# Mutating a minibinder against a Burkholderiaceae integrase

Target integrase, possibly a single domain of the protein: MVSKRAGISKDAIVTSDPHALERYVPDLQNWPASWRFEDEDIPFGQALVKVFTPFLQHLLTHGYARKTLHRHRDHLWMLGGHLIEVRHVDPDLAAMDARTLLLNEIHEFGGPLSRHLSEHEQNAFDATCKKLYRFLCPS

Starting minibinder, 83 residues: MDAQVAALIARAEETGDPKQRRMVREHQRAIRNLHAEVREAGPGNVAFRAEAARFPERLKQRFIKFMKALVARYEERMRREGR

The two are predicted to dock like this:
Amino acid sequence: MVSKRAGISKDAIVTSDPHALERYVPDLQNWPASWRFEDEDIPFGQALVKVFTPFLQHLLTHGYARKTLHRHRDHLWMLGGHLIEVRHVDPDLAAMDARTLLLNEIHEFGGPLSRHLSEHEQNAFDATCKKLYRFLCPS
Amino acid sequence: MDAQVAALIARAEETGDPKQRRMVREHQRAIRNLHAEVREAGPGNVAFRAEAARFPERLKQRFIKFMKALVARYEERMRREGR
């Protein structure tokens, strides 16, 4: 049995619709725990999720293919993990709030270089970081 | 240190452009972090050390690419504002 609903698109995302974001990133509230080295990292990770959330909602409204959306989501998770990690090796970075550290680690050309990524994977990661940078720093 | 990298670092200091100086700072930190990882991995991790030997060249080429773009953008802005 096929059911069709006129005027409703299952792929349409309303920025105020919590179910749309929940379907896109069902584990978003667990990202701080997944990143932590210490329990004291949790509040920073939570602040970072708050910074990421408007961007994730923004991505949902721009007609990206499903695989592209998932790639951007996974890259944001990787970026968050990097931000937590560098706080543990650099005291100057540990002193920054979430938004300040994020903007210290990404720029208009991309994000941090990772030895764990191939050149192709790095280019894809950089593409997400570029979109995030433009979103956070509109001209 | 590579002569091209050194010239770009000197350029950033000469102009004082915050974006160029930031890129220099991030490049230097990435190098320090790589050296620390190499020390902690030790000589017995052959696969890691082979990968790590190629990583400085990737860092250098990425730094050069982004710095050249920043320098060009800065120069275009100065030309436009100075005219």
């Amino acid at each position: 049995m096929v059911s069709k609903r006129a005027g409703i698109s299952k792929d349409a995302i309303v920025t105020s619709d919590p179910h749309a974001l929940e379907r896109y990133v069902p584990d978003l509230q667990n990202w701080p725990a997944s990143w932590r080295f210490e329990d004291e990292d949790i509040p920073f990770g939570q602040a970072l999720v708050k910074v990421f959330t408007p961007f994730l909602q923004h991505l949902l409204t721009h007609g990206y293919a499903r695989k592209t959306l998932h790639r951007h989501r996974d890259h944001l998770w990787m970026l968050g993990g990097h931000l937590i990690e560098v706080r543990h090796v650099d005291p100057d970075l540990a002193a920054m709030d979430a938004r300040t550290l994020l903007l210290n680690e990404i720029h208009e050309f991309g994000g941090p270089l990772s030895r764990h990524l191939s050149e192709h994977e790095q280019n894809a990661f950089d593409a997400t970081c570029k979109k995030l940078y433009r979103f956070l720093c509109p001209s | 240190m590579d002569a091209q990298v050194a010239a770009l670092i000197a350029r950033a200091e000469e102009t004082g452009d915050p974006k160029q100086r930031r890129m220099v700072r991030e490049h230097q930190r990435a190098i320090r972090n790589l050296h620390a990882e190499v020390r902690e991995a030790g000589p017995g991790n052959v696969a890691f050390r082979a990968e790590a030997a190629r990583f400085p060249e990737r860092l250098k080429q990425r730094f050069i690419k982004f710095m050249k773009a920043l320098v060009a953008r800065y120069e275009e802005r100065m030309r436009r504002e100075g005219r």

The site centered on a stretch of the target, mostly loop, from Leu103 to Leu117. It offered exposed backbone for hydrogen bonding, hydrophobic side chains at Phe109 and Leu113, and charges at Glu105, Glu108 and Arg115, with Asp126 on a nearby helix. The binder met this surface with its second and third helices. All structures and binding effects described here were computed, and none was measured experimentally.

## R58S

The R58S mutant was predicted to bind the target less strongly than the starting design. Arg58, on binder helix 3, had hydrogen-bonded to the backbone of target Leu117. Serine is probably too short to reach that far, although the mutant gave no reliable bound structure to confirm this. Arg58 was retained.

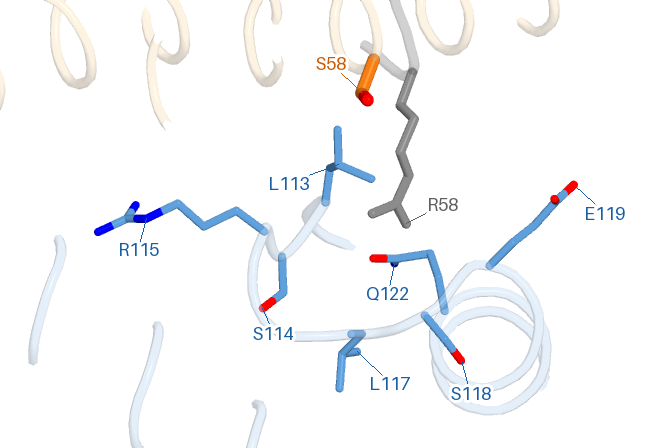
R58S near target Leu113, Arg115 and Leu117, with the old side chain in gray, the new one in orange and target residues in blue. Throughout, dashed lines are the polar contacts of just the one model drawn; the discussion ignores those that don't recur across predictions.

## E37T

The E37T mutant probably bound far worse, according to the prediction. Glu37, on binder helix 2, had rested against target Arg115 and formed a salt bridge with it. The mutant could not be placed with confidence, but a short, neutral threonine would presumably forfeit that charge pairing. The starting design was kept.

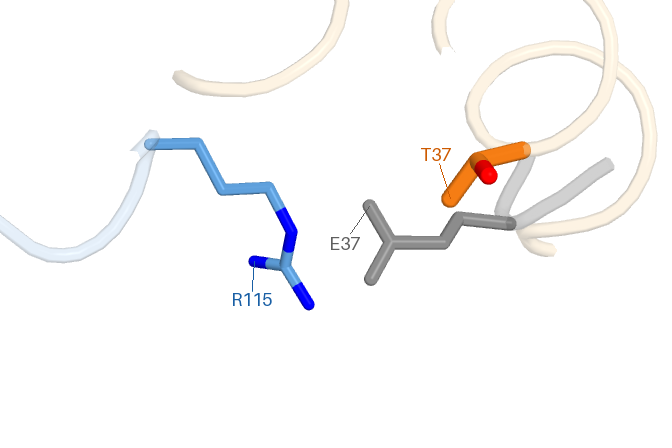
E37T beside target Arg115, with the mutant laid onto the earlier design's pose.

## F48V

With F48V, the target was expected to be held about equally tightly. Phe48, on binder helix 3, had leaned on target Arg115, whereas valine found no lasting partner. Binder Arg22, Glu37 and Phe55 also lost some packing, while binder Glu51 settled against Arg115, perhaps compensating. The mutation was not carried forward.

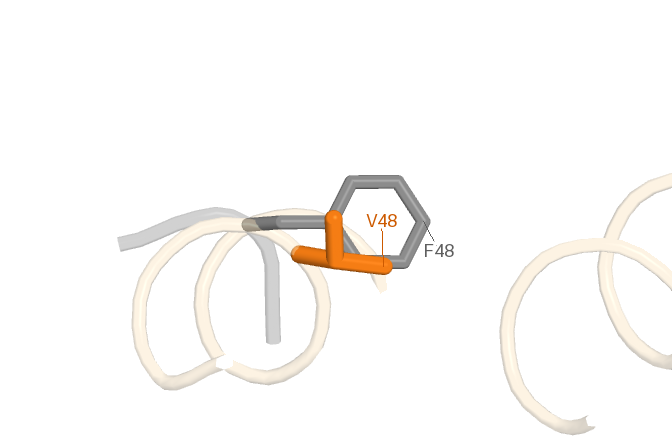
F48V, with the old binder laid onto the new pose and no target residue close enough to draw.

## E26L and F66H

Assessed for binding, this double mutant was predicted to be stronger than the starting design. On binder helix 2, Leu26 only grazed target Asn104, Glu105 and His107, as glutamate had. On helix 3, His66 kept the phenylalanine's contact with target Phe109 but lost that with His107. Binder Met23 gained packing against target Phe109, and binder Arg58 against target Leu113, while binder Glu37 lost its packing against target Arg115.

Removing a negative charge near target Glu105 may have helped, but neither mutation was tested alone. Both were carried forward in the best design so far.

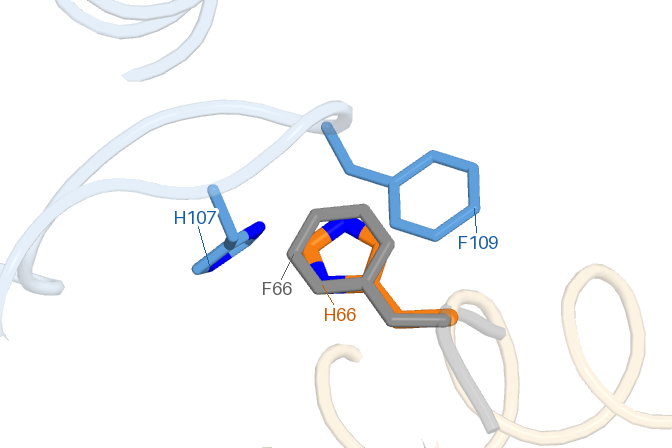
F66H beside target His107 and Phe109.

## L26V and L59F

The modelled mutant probably bound far worse than the best design so far. Binder Leu26 had made only glancing contact, while Leu59 on helix 3 had packed against target Leu113. Valine favors helices less than leucine does, and phenylalanine needs more room. With no trustworthy complex, neither explanation could be checked, and both mutations were dropped.

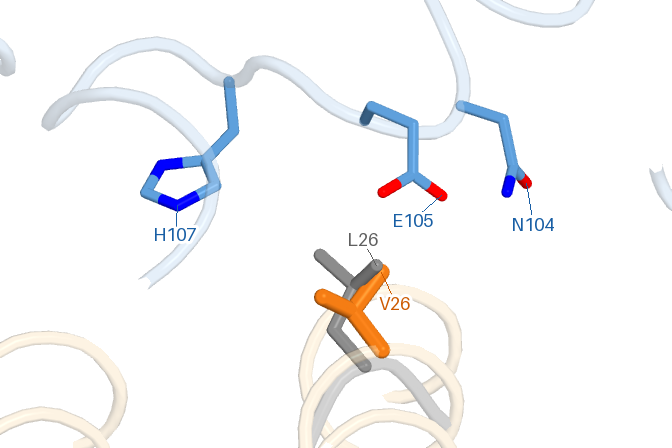
L26V near target Asn104, Glu105 and His107.

## F48W and E51N

Had F48W and E51N been adopted, the predicted hold on the target would have been far weaker. Both positions lay on binder helix 3, where Phe48 had packed against target Arg115 and Glu51 had formed a salt bridge with it. No dependable binding geometry emerged. The larger ring, the lost charge or both may have disrupted the arrangement around that arginine.

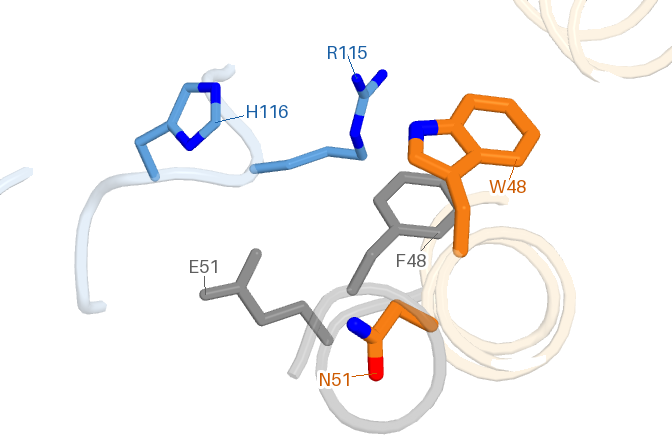
F48W and E51N near target Arg115 and His116.

## R22K

The R22K mutant was computed to bind far more strongly than the best design so far, and replaced it. Arg22, on binder helix 2, had hydrogen-bonded to the backbone of target Leu103, Asn104 and Ile106 and packed against Asn104 and His107. Lysine kept only the bonds to Leu103 and Ile106 and the packing against Asn104. Its compact ammonium group may fit among the backbone carbonyls better than a broad guanidinium, but the contacts alone did not explain so large a gain.

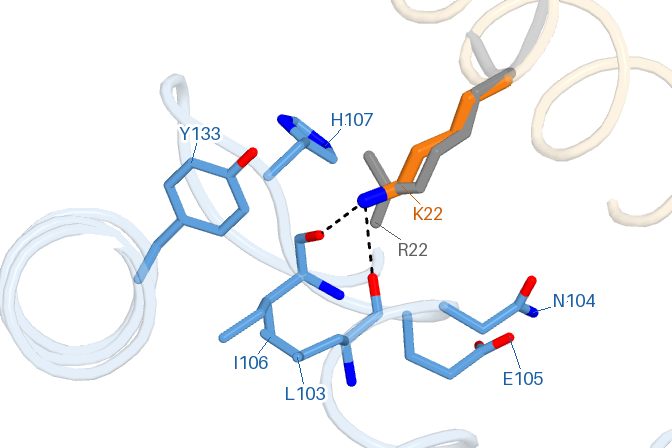
R22K among target Leu103, Asn104, Ile106 and His107.

## R73Q

The R73Q mutant probably bound about equally well, as modelled. Arg73, on binder helix 3, had formed a salt bridge with target Glu108 and lain against Phe109. Glutamine offered only a hydrogen bond to Glu108, which apparently sufficed, perhaps because binder Lys19 also paired with that carboxylate. Arg73 stayed.

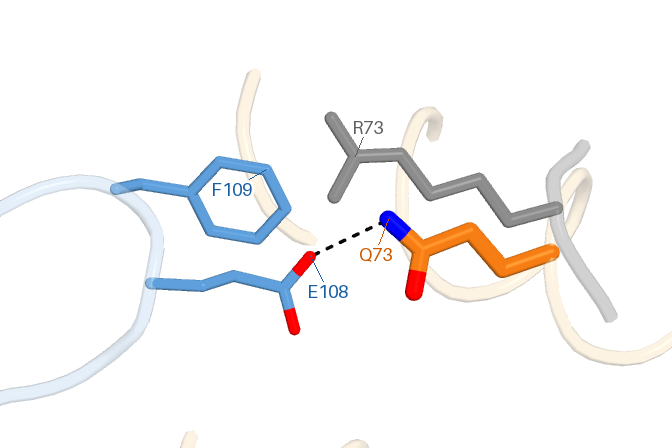
R73Q beside target Glu108 and Phe109.

## P56E

With P56E, the target was predicted to be held more tightly, and this mutant became the best design so far. Neither residue at this position on binder helix 3 made persistent contact with the target, but nearby Arg58 gained a hydrogen bond to the backbone of target Ser114. Proline lacks the amide hydrogen needed for regular helical bonding, so replacing it plausibly helped the helix present its other side chains.

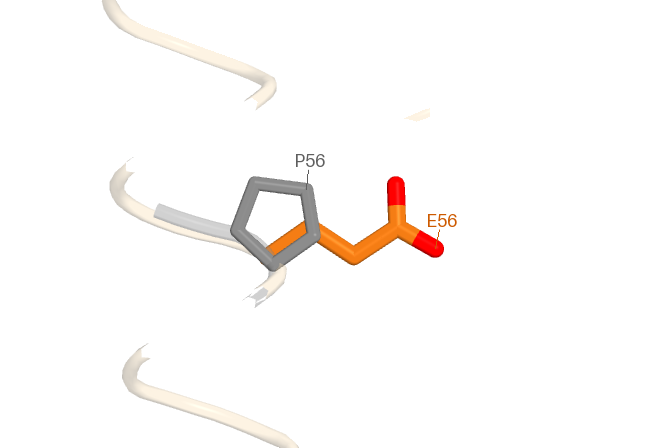
P56E, with no target residue close enough to draw.

## E37D and L59F

Predicted binding for this pair was weaker than for the best design so far. Binder Asp37 preserved the salt bridge with target Arg115, and binder Phe59 still met target Leu113. The losses lay elsewhere in the binder: Glu51 gave up its bridge to target Arg115, Phe55 its packing against target Leu113, and Arg29 its packing against target Leu93. Binder Arg58 gained contact with target Glu119. A shorter acid or a bulkier ring may have displaced its neighbors, and neither was kept.

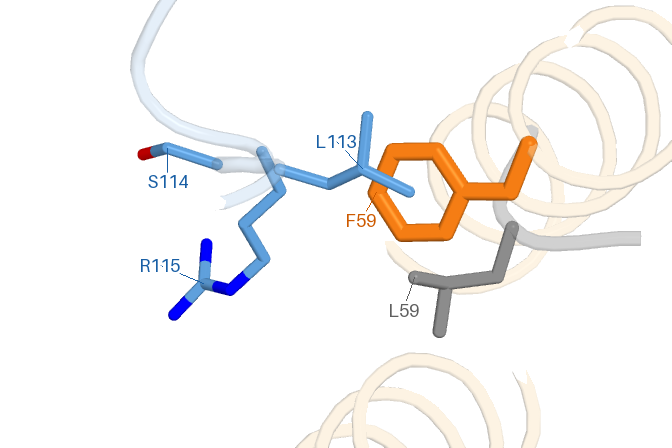
L59F beside target Leu113, Ser114 and Arg115.

## R11I

The R11I mutant probably bound about as well as the best design so far, by prediction. Position 11 lay on binder helix 1, where neither arginine nor isoleucine engaged the target consistently. That likely explains why losing a charge mattered so little. The mutation was left out.

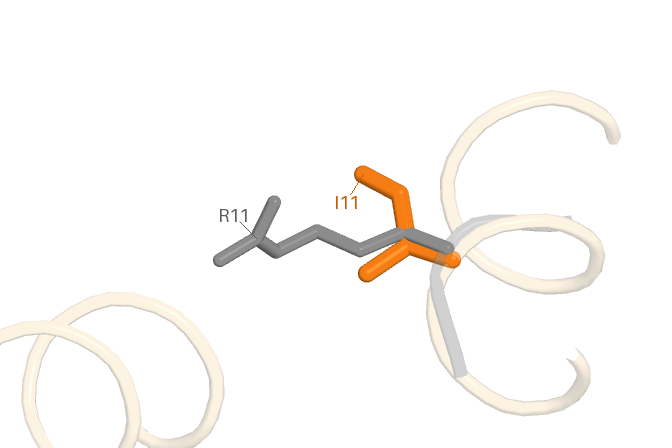
R11I, with no target residue near enough to show.

## N33W

Had N33W been adopted, the computed hold on the target would have been about the same. Asn33, on binder helix 2, had merely brushed target Val89, whereas tryptophan covered Val86, Val89 and Leu93. Binder Arg29, however, lost its own packing against Leu93, so the new hydrophobic contact may partly have replaced an existing one.

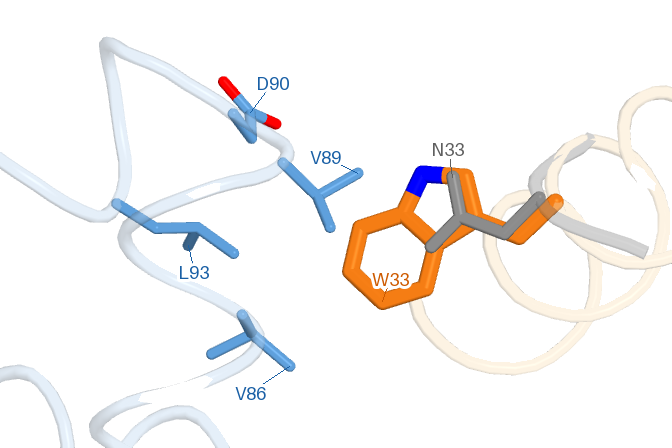
N33W beside target Val86, Val89, Asp90 and Leu93.

## I31M and N33R

This double mutant on binder helix 2 was predicted to bind about as strongly as the best design so far. Met31, like isoleucine before it, had no stable target contact, while Arg33 reached further than asparagine to lie against target Val86 and Val89. Binder Leu26 gained packing against target Glu105, but binder Arg29 lost its salt bridge to that residue. Gains and losses may have cancelled, and the pair was set aside.

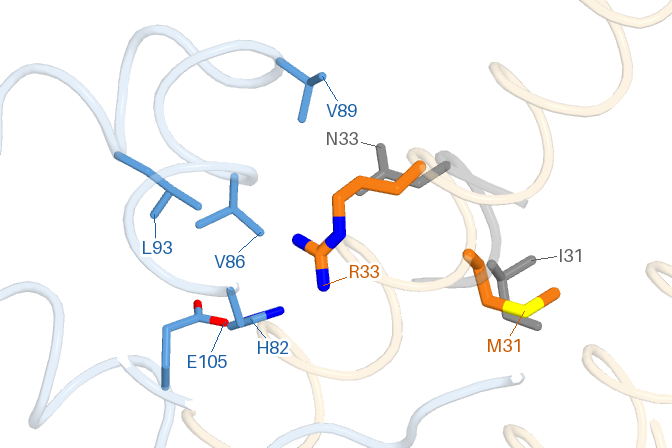
N33R and I31M with target Val86, Val89, Leu93 and Glu105.

## L26F and E51V

In the model, this mutant probably bound worse. Binder Phe26 turned leucine's glancing contact into packing against target Glu105, His107 and Pro112. Binder Val51, however, scarcely reached target Arg115, with which glutamate had formed a salt bridge. Losing that bridge may have outweighed the added packing, though the effects were not separated. Neither mutation was retained.

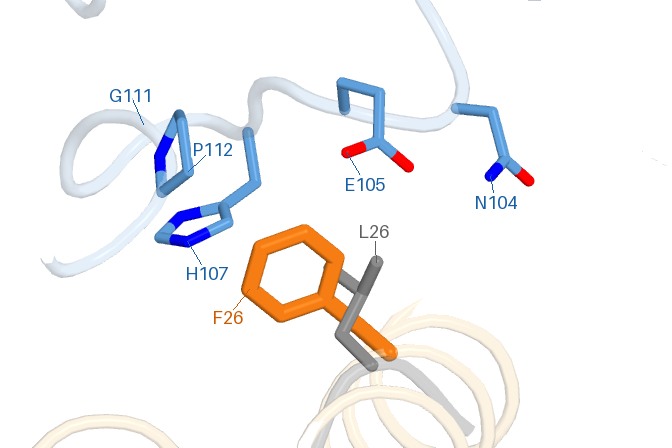
L26F near target Glu105, His107 and Pro112.

## K22A

With K22A, the target was expected to be held more weakly. Alanine at binder position 22 made no lasting contact, giving up lysine's hydrogen bonds to the backbone of target Leu103 and Ile106 and its packing against Asn104. A methyl group has neither the reach nor the hydrogen-bond donor for that role, which likely accounts for the decline. Lys22 remained.

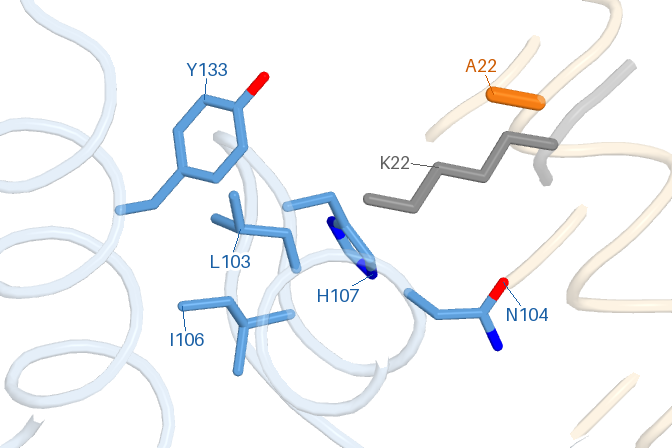
K22A near target Leu103, Asn104 and Ile106.

## R73Q in the Glu56 background

Assessed again, now with P56E present, R73Q was predicted to bind about as strongly as the best design so far. Binder Gln73 once more substituted a hydrogen bond to target Glu108 for arginine's salt bridge and its contact with target Phe109. The repeat suggested that positive charge was dispensable here, although Arg73 was kept.

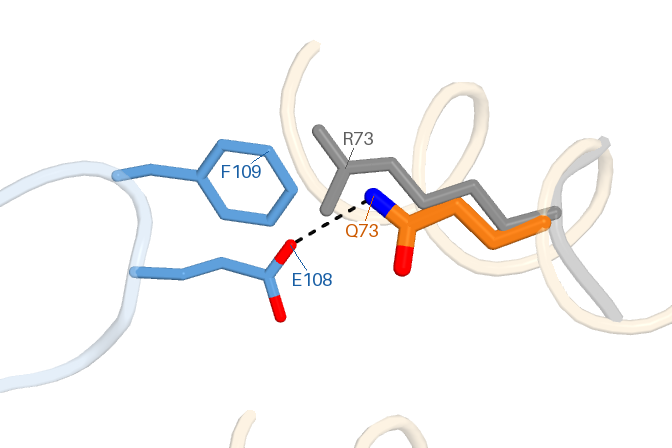
R73Q with target Glu108 and Phe109.

## K22L

The K22L mutant probably bound far worse, as computed, and was discarded. Binder Leu22 still packed against target Asn104 but could not hydrogen-bond to the backbone of Leu103 or Ile106. Elsewhere in the binder, Arg25 gained a hydrogen bond to target Asn104 and Leu26 packed against target Glu105, while Arg58 lost its bond to target Ser114. Leucine may have cost more than alanine because it shielded polar backbone from water without supplying a partner.

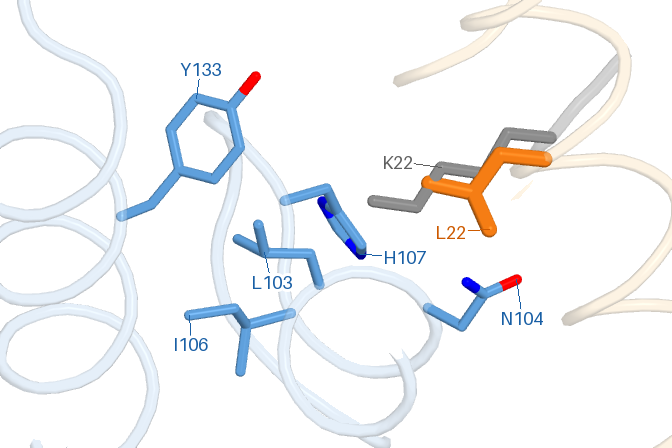
K22L near target Leu103, Asn104 and Ile106.

## The final design and what the target favors

The best design overall carried R22K, E26L, P56E and F66H. It was predicted to bind far better than the start, with a confidently modelled interface.

Final sequence: MDAQVAALIARAEETGDPKQRKMVRLHQRAIRNLHAEVREAGPGNVAFRAEAARFEERLKQRFIKHMKALVARYEERMRREGR

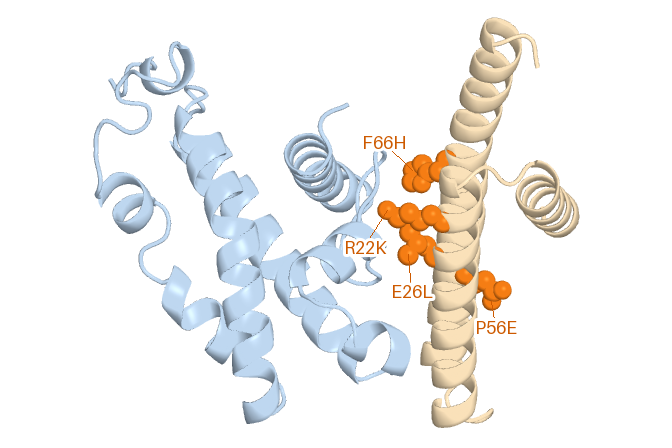
The final complex, with the target in pale blue, the binder in pale orange and side chains that differ from the start as orange spheres.

The predictions favored lysine at binder position 22, donating hydrogen bonds to the backbone of target Leu103 and Ile106. Alanine, leucine and even arginine fared worse there. They also favored surrounding target Arg115 with binder Glu37, Glu51 and Phe55, combining negative charge with aromatic packing. Every mutant that altered either glutamate lost predicted binding, though only E37T did so as a single mutation.

Target Leu113 was covered by binder Phe55, Leu59, Arg58 and Arg62. Those long arginines also bonded to the target's backbone, and Arg62 paired with target Asp126. Binder Met23, His66, Ala69, Leu70 and Arg73 enclosed target Phe109, while binder Lys19 and Arg29 supplied positive charges for target Glu108 and Glu105, respectively. Many of these positions were never varied, so their roles rest on the modelled structure alone.

Binder positions 11, 31, 33 and 73 tolerated the substitutions tried, and extra packing at 33 brought no predicted gain. The predictions argued against proline at 56, serine at 58 and nonpolar residues at 22, and more tentatively against phenylalanine at 59, which was only tested alongside other mutations. Overall, they favored uninterrupted helices that cover the target loop's hydrophobic side chains while giving its backbone and charges well-placed polar partners.